The binder covered a surface of the Sphingomonas UrcA family protein where an exposed β-strand edge ran beside a hydrophobic patch between helices, with charged side chains around the rim.

Target sequence: MILLALAIQAVTPAPAPESDIVVIGRKLDAWRSKLTSEKGRVTCVTKVSTGDAEIDAIGCTVMTECFPKSRSAFEATTAKGLSRGERKRLMTVAEQAMLACVMPRRDELVGDLVARRRAVEGRGA

Starting minibinder, 87 residues: MALRLKKDGDKEVYEFSFDDLFELATDLLYPLIEPLAEELLEEYPGASREDAEAYIEEYFRHGSALNAEEEAVEGYRARRRRVRRRR

Folding the sequences together gives this model.
């Protein structure tokens, strides 16, 4: 049970803010990107860097992999005649669809980076 | 929701951030934070409500990464055990 395993970990003393996963996750919270889609081509540029190129690369990798899976939902938000409320509702739907890809993919890449850095530092033995 | 949308012909420009996307996930689950915290407190009565609610919110933002870290550590330990046995 994933929730029970996490509940055991969370109910004990709160994780230190310095844990590698939390540190990288908080850096990614500040990351911002500009994603351009034109004729099926997707490009991603970091606008607000985390200060760590490997972490920035996680951001753009996730966005370029996940945006195409939700492209039609984002296109729906551009339809003419939409009220502000309908555009907001459609944008929420598009973002929800993108989250289904974003959450697991970001978590995989962050976990991979942490594991690689720990192996290089010799902490896993 | 703070994502910016710009459209110029067939060119579309978006501003994406994980913070804005995860705020959406948190907003959708906000009505469930208190009930989920109550379930945690039933299983772990020594925890405070504040800690239980903080755990639920942290799980919404980073819970899958915490799971991935545990799986990566276990995989690394298993590989180390195999290498040691083959010596």
């Amino acid at each position: 049970m994933i929730l029970l395993a996490l509940a055991i970990q969370a109910v004990t003393p709160a994780p230190a803010p310095e844990s590698d996963i939390v540190v990288i996750g908080r850096k990614l919270d500040a990351w911002r990107s500009k994603l351009t889609s034109e004729k099926g081509r997707v490009t991603c540029v970091t606008k607000v860097s985390t200060g760590d190129a490997e972490i920035d690369a996680i951001g753009c990798t996730v966005m370029t992999e996940c945006f195409p899976k939700s492209r039609s939902a984002f296109e729906a938000t551009t339809a003419k005649g939409l009220s502000r409320g309908e555009r907001k509702r459609l944008m929420t739907v598009a973002e929800q669809a993108m989250l289904a890809c974003v959450m697991p993919r970001r978590d995989e890449l962050v976990g991979d980076l942490v594991a690689r850095r720990r192996a290089v530092e010799g902490r896993g033995a | 929701m703070a994502l910016r949308l710009k459209k110029d012909g067939d060119k579309e420009v978006y501003e994406f951030s994980f913070d804005d996307l995860f705020e959406l996930a948190t907003d959708l689950l906000y009505p469930l934070i208190e009930p989920l915290a109550e379930e945690l407190l039933e299983e772990y009565p020594g925890a405070s409500r504040e800690d239980a609610e903080a755990y639920i919110e942290e799980y919404f933002r980073h819970g899958s990464a915490l799971n991935a870290e545990e799986e990566a550590v276990e995989g690394y330990r298993a590989r180390r055990r195999r290498v040691r046995r083959r010596r």

The binder's second strand paired with target residues Ser33 to Ser37, while its first helix lay against the patch around target Met63 and Leu99. Structures and outcomes were all computed rather than measured, with each change judged by how a structure prediction model rated the interface. Every step began from the parent, the best design up to then.

## Step 1: Positions 12 and 20

Glu12→Leu and Asp20→Glu made predicted binding stronger. Binder residue 12 kept its backbone hydrogen bond to target Ser37, and as leucine it also rested against target Arg71 and Glu75, probably suiting their hydrocarbon stems. Either acid at binder position 20 formed a salt bridge with target Arg32. The binder also shifted, so the cause was uncertain. Both mutations were carried forward.

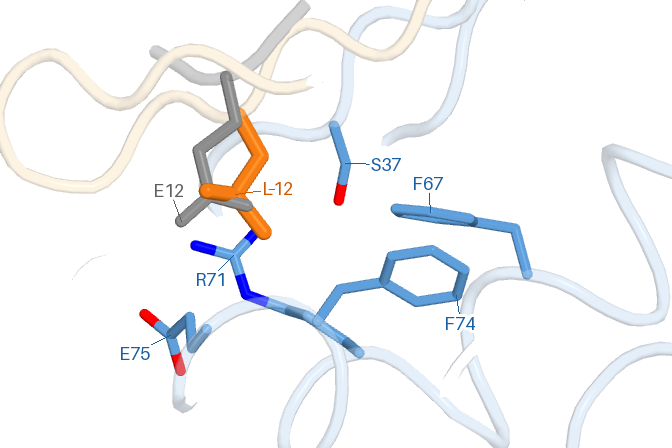
Glu12→Leu near target Ser37, Arg71 and Glu75, with the old side chain gray, the new one orange and target residues blue. Here and below, any dashes link polar atoms that lie close in one sampled model; the text counts only contacts that most of the models share.

## Step 2: Positions 10, 18 and 24

With Asp10→Tyr, Phe18→His and Leu24→Val, computed binding fell sharply, and the binder could not be placed reliably. In the parent, Asp10 paired with target Arg71, Leu24 touched target Glu95, and Phe18 nestled among target Leu28, Trp31 and Met63. The more polar histidine may have suited that greasy pocket poorly, though any of the mutations could have contributed.

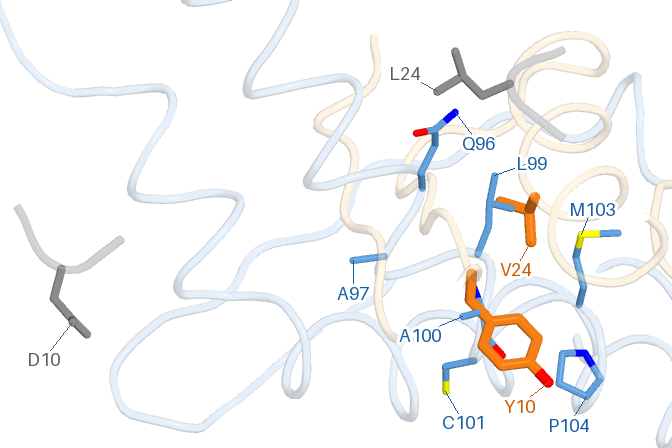
Asp10→Tyr and Leu24→Val, overlaid on the parent's pose, with target Gln96, Leu99 and Met103.

## Step 3: Positions 28, 61 and 72

The calculation disfavored Leu28→Gln, Arg61→Glu and Ala72→Trp. As the binder shifted, its residue 28 nearly lost touch with target Gln96, and its residue 61 gave up a backbone hydrogen bond to target Arg106. The tryptophan found no lasting partner to offset those losses.

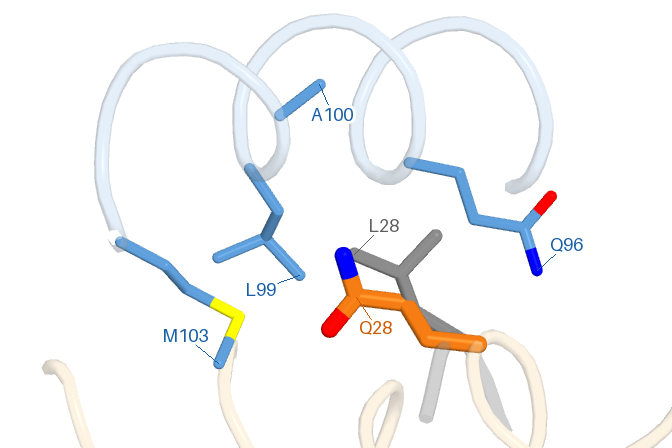
Binder Leu28→Gln with target Gln96, Leu99 and Met103.

## Step 4: Positions 4, 18, 72 and 73

Arg4→Ile, Phe18→Lys, Ala72→Phe and Val73→Ile were expected to hurt greatly. No trustworthy complex emerged. The parent's residues 72 and 73 had no stable target contacts, so likelier causes were removing binder Arg4's salt bridge to target Glu95 and offering a charged lysine to the hydrophobic pocket.

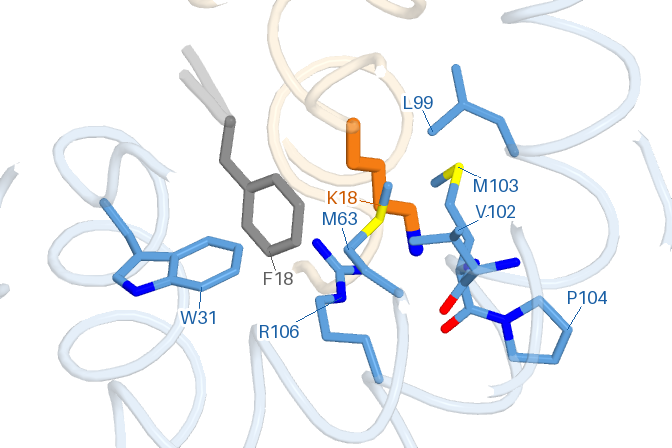
Phe18→Lys, superimposed on the parent's pose, with target Trp31, Met63 and Val102.

## Step 5: Positions 15, 16, 39 and 58

Glu15→Ser, Phe16→Leu, Glu39→Leu and Glu58→Lys weakened predicted binding. Binder Leu16 preserved the strand pairing but no longer reached target Trp31, and binder residue 39 left target Leu4. Reversing the charge at binder position 58 removed a salt bridge to target Arg26, a plausible part of the cost.

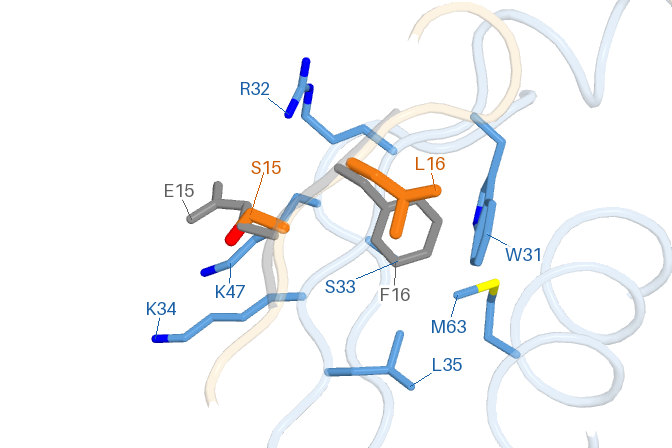
Phe16→Leu and Glu15→Ser with target Trp31, Ser33, Lys34 and Met63.

## Step 6: Positions 5, 16, 64 and 80

After Leu5→Asn, Phe16→Leu, Ser64→His and Arg80→His, computed binding went far down. The binder's position became uncertain, leaving only the old contacts as clues. The parent's Leu5 lay against target Phe74, Thr78 and Met91, a largely nonpolar setting that asparagine probably matched poorly. Binder residues 16 and 64 had also touched the target.

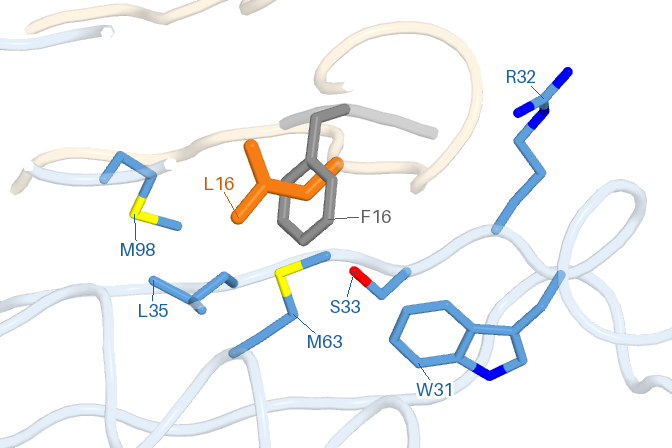
Phe16→Leu with target Trp31, Leu35 and Met63.

## Step 7: Positions 21, 65 and 73

Leu21→Gln, Ala65→Leu and Val73→Ala were strongly disfavored by the calculation, which found no dependable binding arrangement. Binder Leu21 had sat against target Glu95, Met98 and Leu99. Burying an amide without hydrogen-bond partners is costly, which may explain part of the loss.

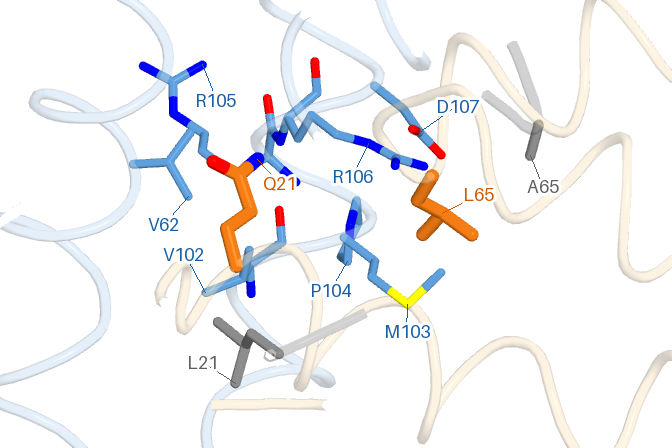
Leu21→Gln and Ala65→Leu, placed on the parent's pose, with target Val102, Met103 and Asp107.

## Step 8: Positions 10, 22, 51 and 68

Asp10→His, Phe22→Asp, Asp51→Trp and Ala68→Phe left predicted binding much weaker, with no credible docking. Binder Phe22 had covered target Leu99, Val102 and Arg106, and a small acid was probably a poor substitute for that ring. Binder position 10 also lost the charge that had paired with target Arg71.

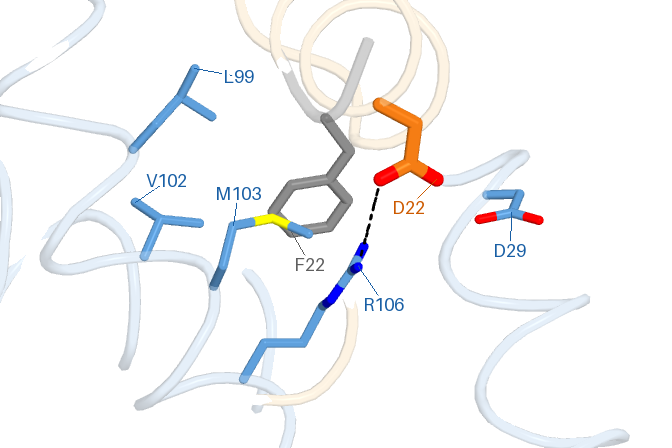
Phe22→Asp with target Leu99, Val102 and Arg106.

## Step 9: Positions 16, 59, 65 and 66

With Phe16→Ala, Tyr59→Gln, Ala65→Phe and Leu66→Ala, computed binding went up. Even without a ring, binder residue 16 kept its backbone bond to target Ser33 and its contact with target Met63. In the binder's loop, Phe65 added a hydrophobic contact with target Met103, and Ala66 gained a backbone hydrogen bond to target Asp107. Binder Gln59 only grazed target Val22. A better-seated loop may explain the gain, although the whole binder moved. All four mutations entered the parent.

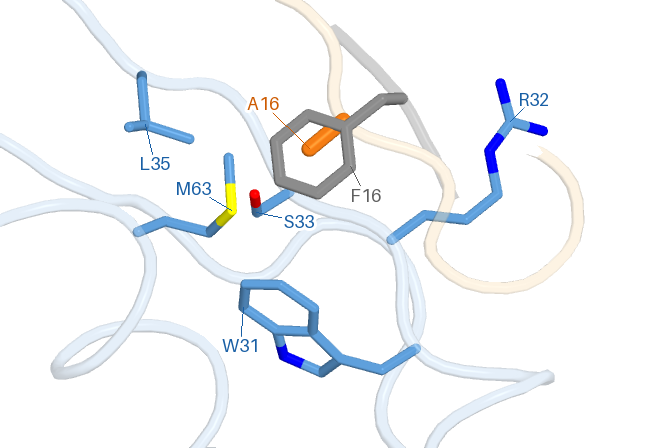
Phe16→Ala with target Trp31, Ser33, Leu35 and Met63.

## Step 10: Positions 5, 15, 18 and 28

Leu5→Ile, Glu15→Arg, Phe18→Asp and Leu28→Ile were expected to hurt severely, and the modelled complex was unreliable. Aspartate now joined histidine and lysine as polar replacements for binder Phe18 that accompanied a collapse. This suggested that the pocket needed a hydrophobic occupant, although none was tested alone.

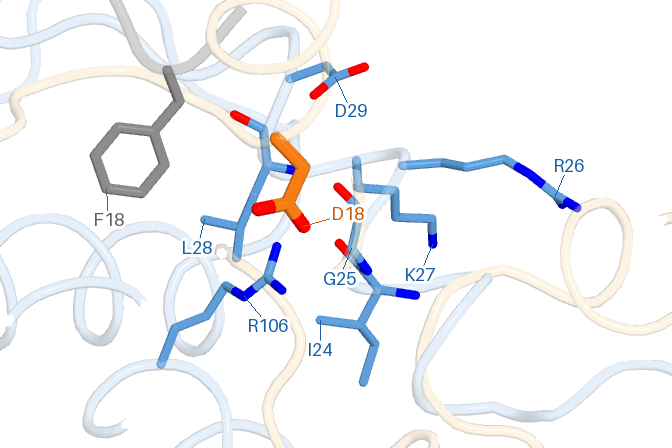
Phe18→Asp, overlaid on the parent's pose, with target Gly25, Leu28 and Asp29.

## Step 11: Positions 13 and 15

Val13→Ile and Glu15→Asp left predicted binding essentially unchanged, so the parent stayed. Binder residue 13 still leaned on target Lys34, and binder residue 15 still only brushed the target strand. Both mutations preserved side-chain character, which probably explained the tolerance.

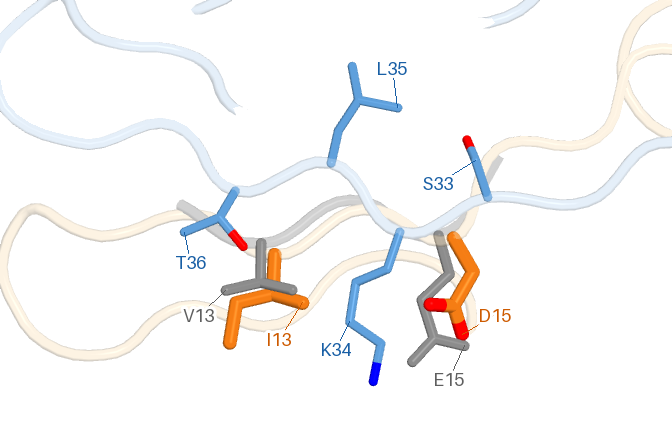
Val13→Ile and Glu15→Asp with target Ser33 to Thr36.

## Step 12: Positions 4, 13 and 55

Arg4→Lys, Val13→Ile and Tyr55→Phe made little difference to computed binding and were not kept. Binder Lys4 retained the salt bridge to target Glu95 and touched target Met91, suggesting that either positive side chain could serve. Binder Phe55 had no persistent target contact.

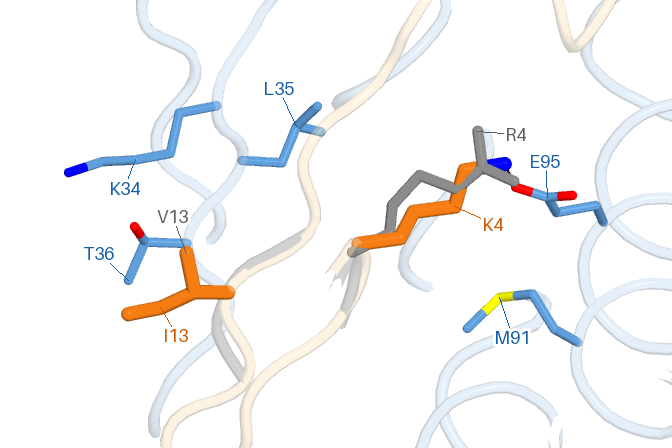
Val13→Ile and Arg4→Lys with target Lys34, Met91 and Glu95.

## Step 13: Positions 25, 55 and 64

Ala25→Leu, Tyr55→Phe and Ser64→Asn made predicted binding much stronger. Binder Leu25 settled onto target Leu99, which alanine had scarcely reached, and binder Leu21 and Leu24 joined it there. Binder Asn64 met target Asp107 more fully than serine had. The leucine cluster and closer loop contact were likelier contributors than binder Phe55, which again lacked a lasting partner. All three mutations were carried forward.

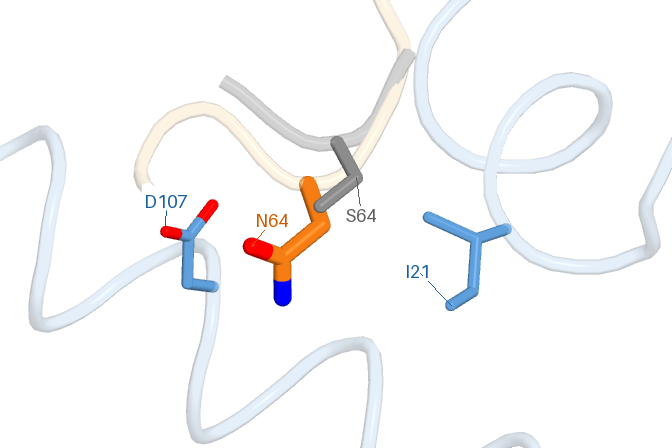
Ser64→Asn with target Ile21 and Asp107.

## Step 14: Positions 24, 58 and 82

Leu24→Asp, Glu58→Asn and Arg82→Leu lowered computed binding. Binder residue 24 left target Leu99 and put a negative charge near target Glu95, presumably causing repulsion. Binder residue 58 traded its salt bridge with target Arg26 for a hydrogen bond, which may have added to the cost.

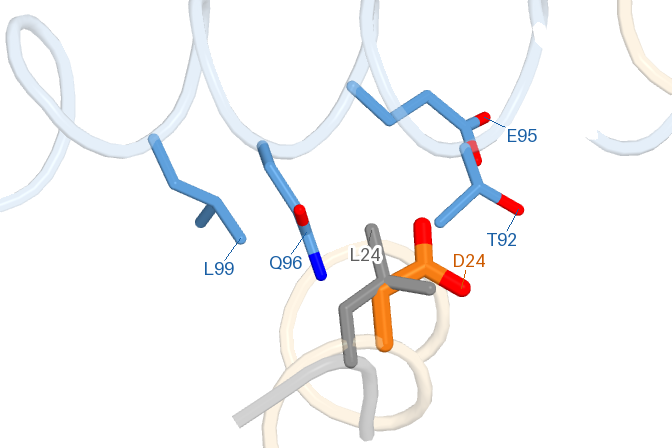
Leu24→Asp with target Glu95, Gln96 and Leu99.

## Step 15: Positions 4, 53 and 58

For Arg4→Glu, Glu53→Gln and Glu58→Tyr, predicted binding was far weaker. The binder shifted, and its residues 4 and 58 lost their salt bridges to target Glu95 and Arg26, respectively. Binder residue 53 had no stable contact before or after, so the broken charge pairs were the likelier cause.

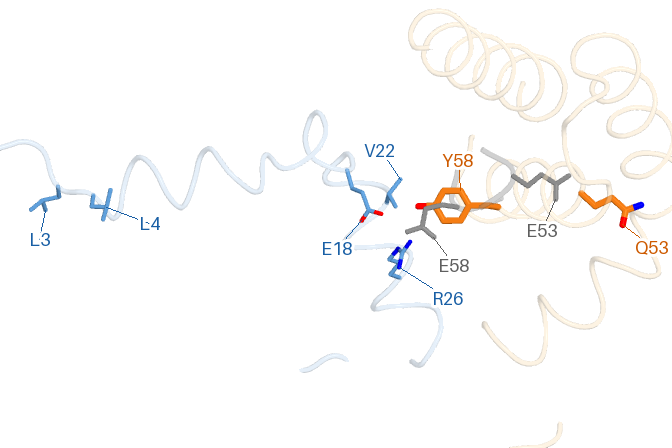
Glu58→Tyr and Glu53→Gln with target Glu18, Val22 and Arg26.

## Step 16: Positions 23, 25 and 82

Glu23→Asn, Leu25→Ile and Arg82→Tyr were expected to hurt. Binder Ile25 only skimmed target Leu99, while the other two positions had little or no target contact. Isoleucine branches closer to the backbone than leucine, so shape may have mattered here as well as hydrophobicity.

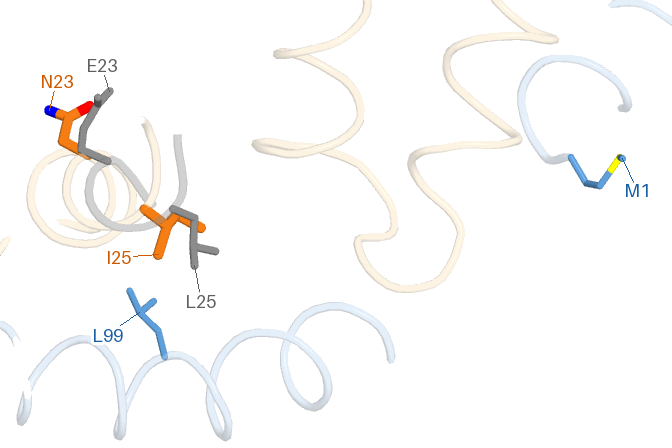
Leu25→Ile and Glu23→Asn with target Met1 and Leu99.

## Step 17: Positions 16, 17, 21 and 66

With Ala16→Val, Ser17→Gln, Leu21→Ile and Ala66→Asp, computed binding dropped steeply, and no convincing placement remained. Binder Ala16 and Leu21 had both adjoined target Met63, where the new shapes may have fitted poorly. Binder Asp66 may also have repelled target Asp107. The old contacts could not separate these possibilities.

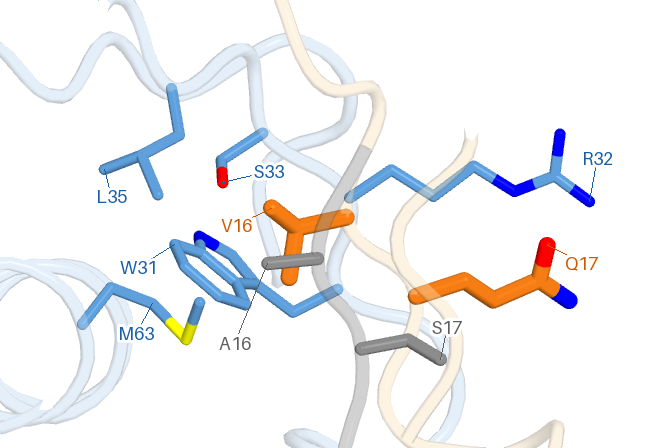
Ala16→Val and Ser17→Gln with target Arg32, Ser33 and Met63.

## What the predictions favored

The best design came from step 13, with predicted binding far stronger than at the start. It carried Glu12→Leu, Phe16→Ala, Asp20→Glu, Ala25→Leu, Tyr55→Phe, Tyr59→Gln, Ser64→Asn, Ala65→Phe and Leu66→Ala.

Final sequence: MALRLKKDGDKLVYEASFDELFELLTDLLYPLIEPLAEELLEEYPGASREDAEAFIEEQFRHGNFANAEEEAVEGYRARRRRVRRRR

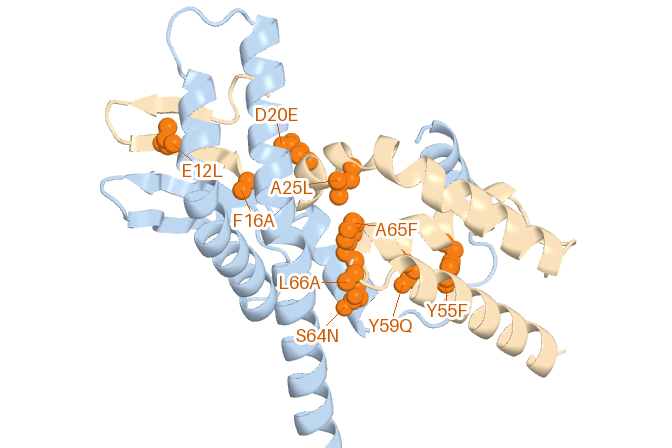
The whole final complex, with the target pale blue, the binder pale orange and side chains that differ from the start as orange spheres.

Because mutations always came in groups, the preferences at single positions remained inferences. The predictions favored a binder strand whose Leu12, Tyr14 and Ala16 paired through the backbone with target Ser37, Leu35 and Ser33. Beside it they favored a hydrophobic face: binder Leu5 against target Phe74 and Met91, binder Phe18 in the pocket by target Trp31 and Met63, and binder leucines 21, 24 and 25 around target Leu99.

At the rim, they favored a positive side chain at binder position 4 for target Glu95, and acids at binder positions 10 and 58 for target Arg71 and Arg26. The preferred binder loop, Asn64, Phe65 and Ala66, held target Asp107 and laid a ring on target Met103.

The predictions disfavored designs that put polar or charged residues on the hydrophobic face or broke the rim's salt bridges. Even isoleucine in place of binder leucines 5, 21 or 25 appeared only in designs with weaker predicted binding, suggesting that this surface wanted a matching shape as well as matching chemistry.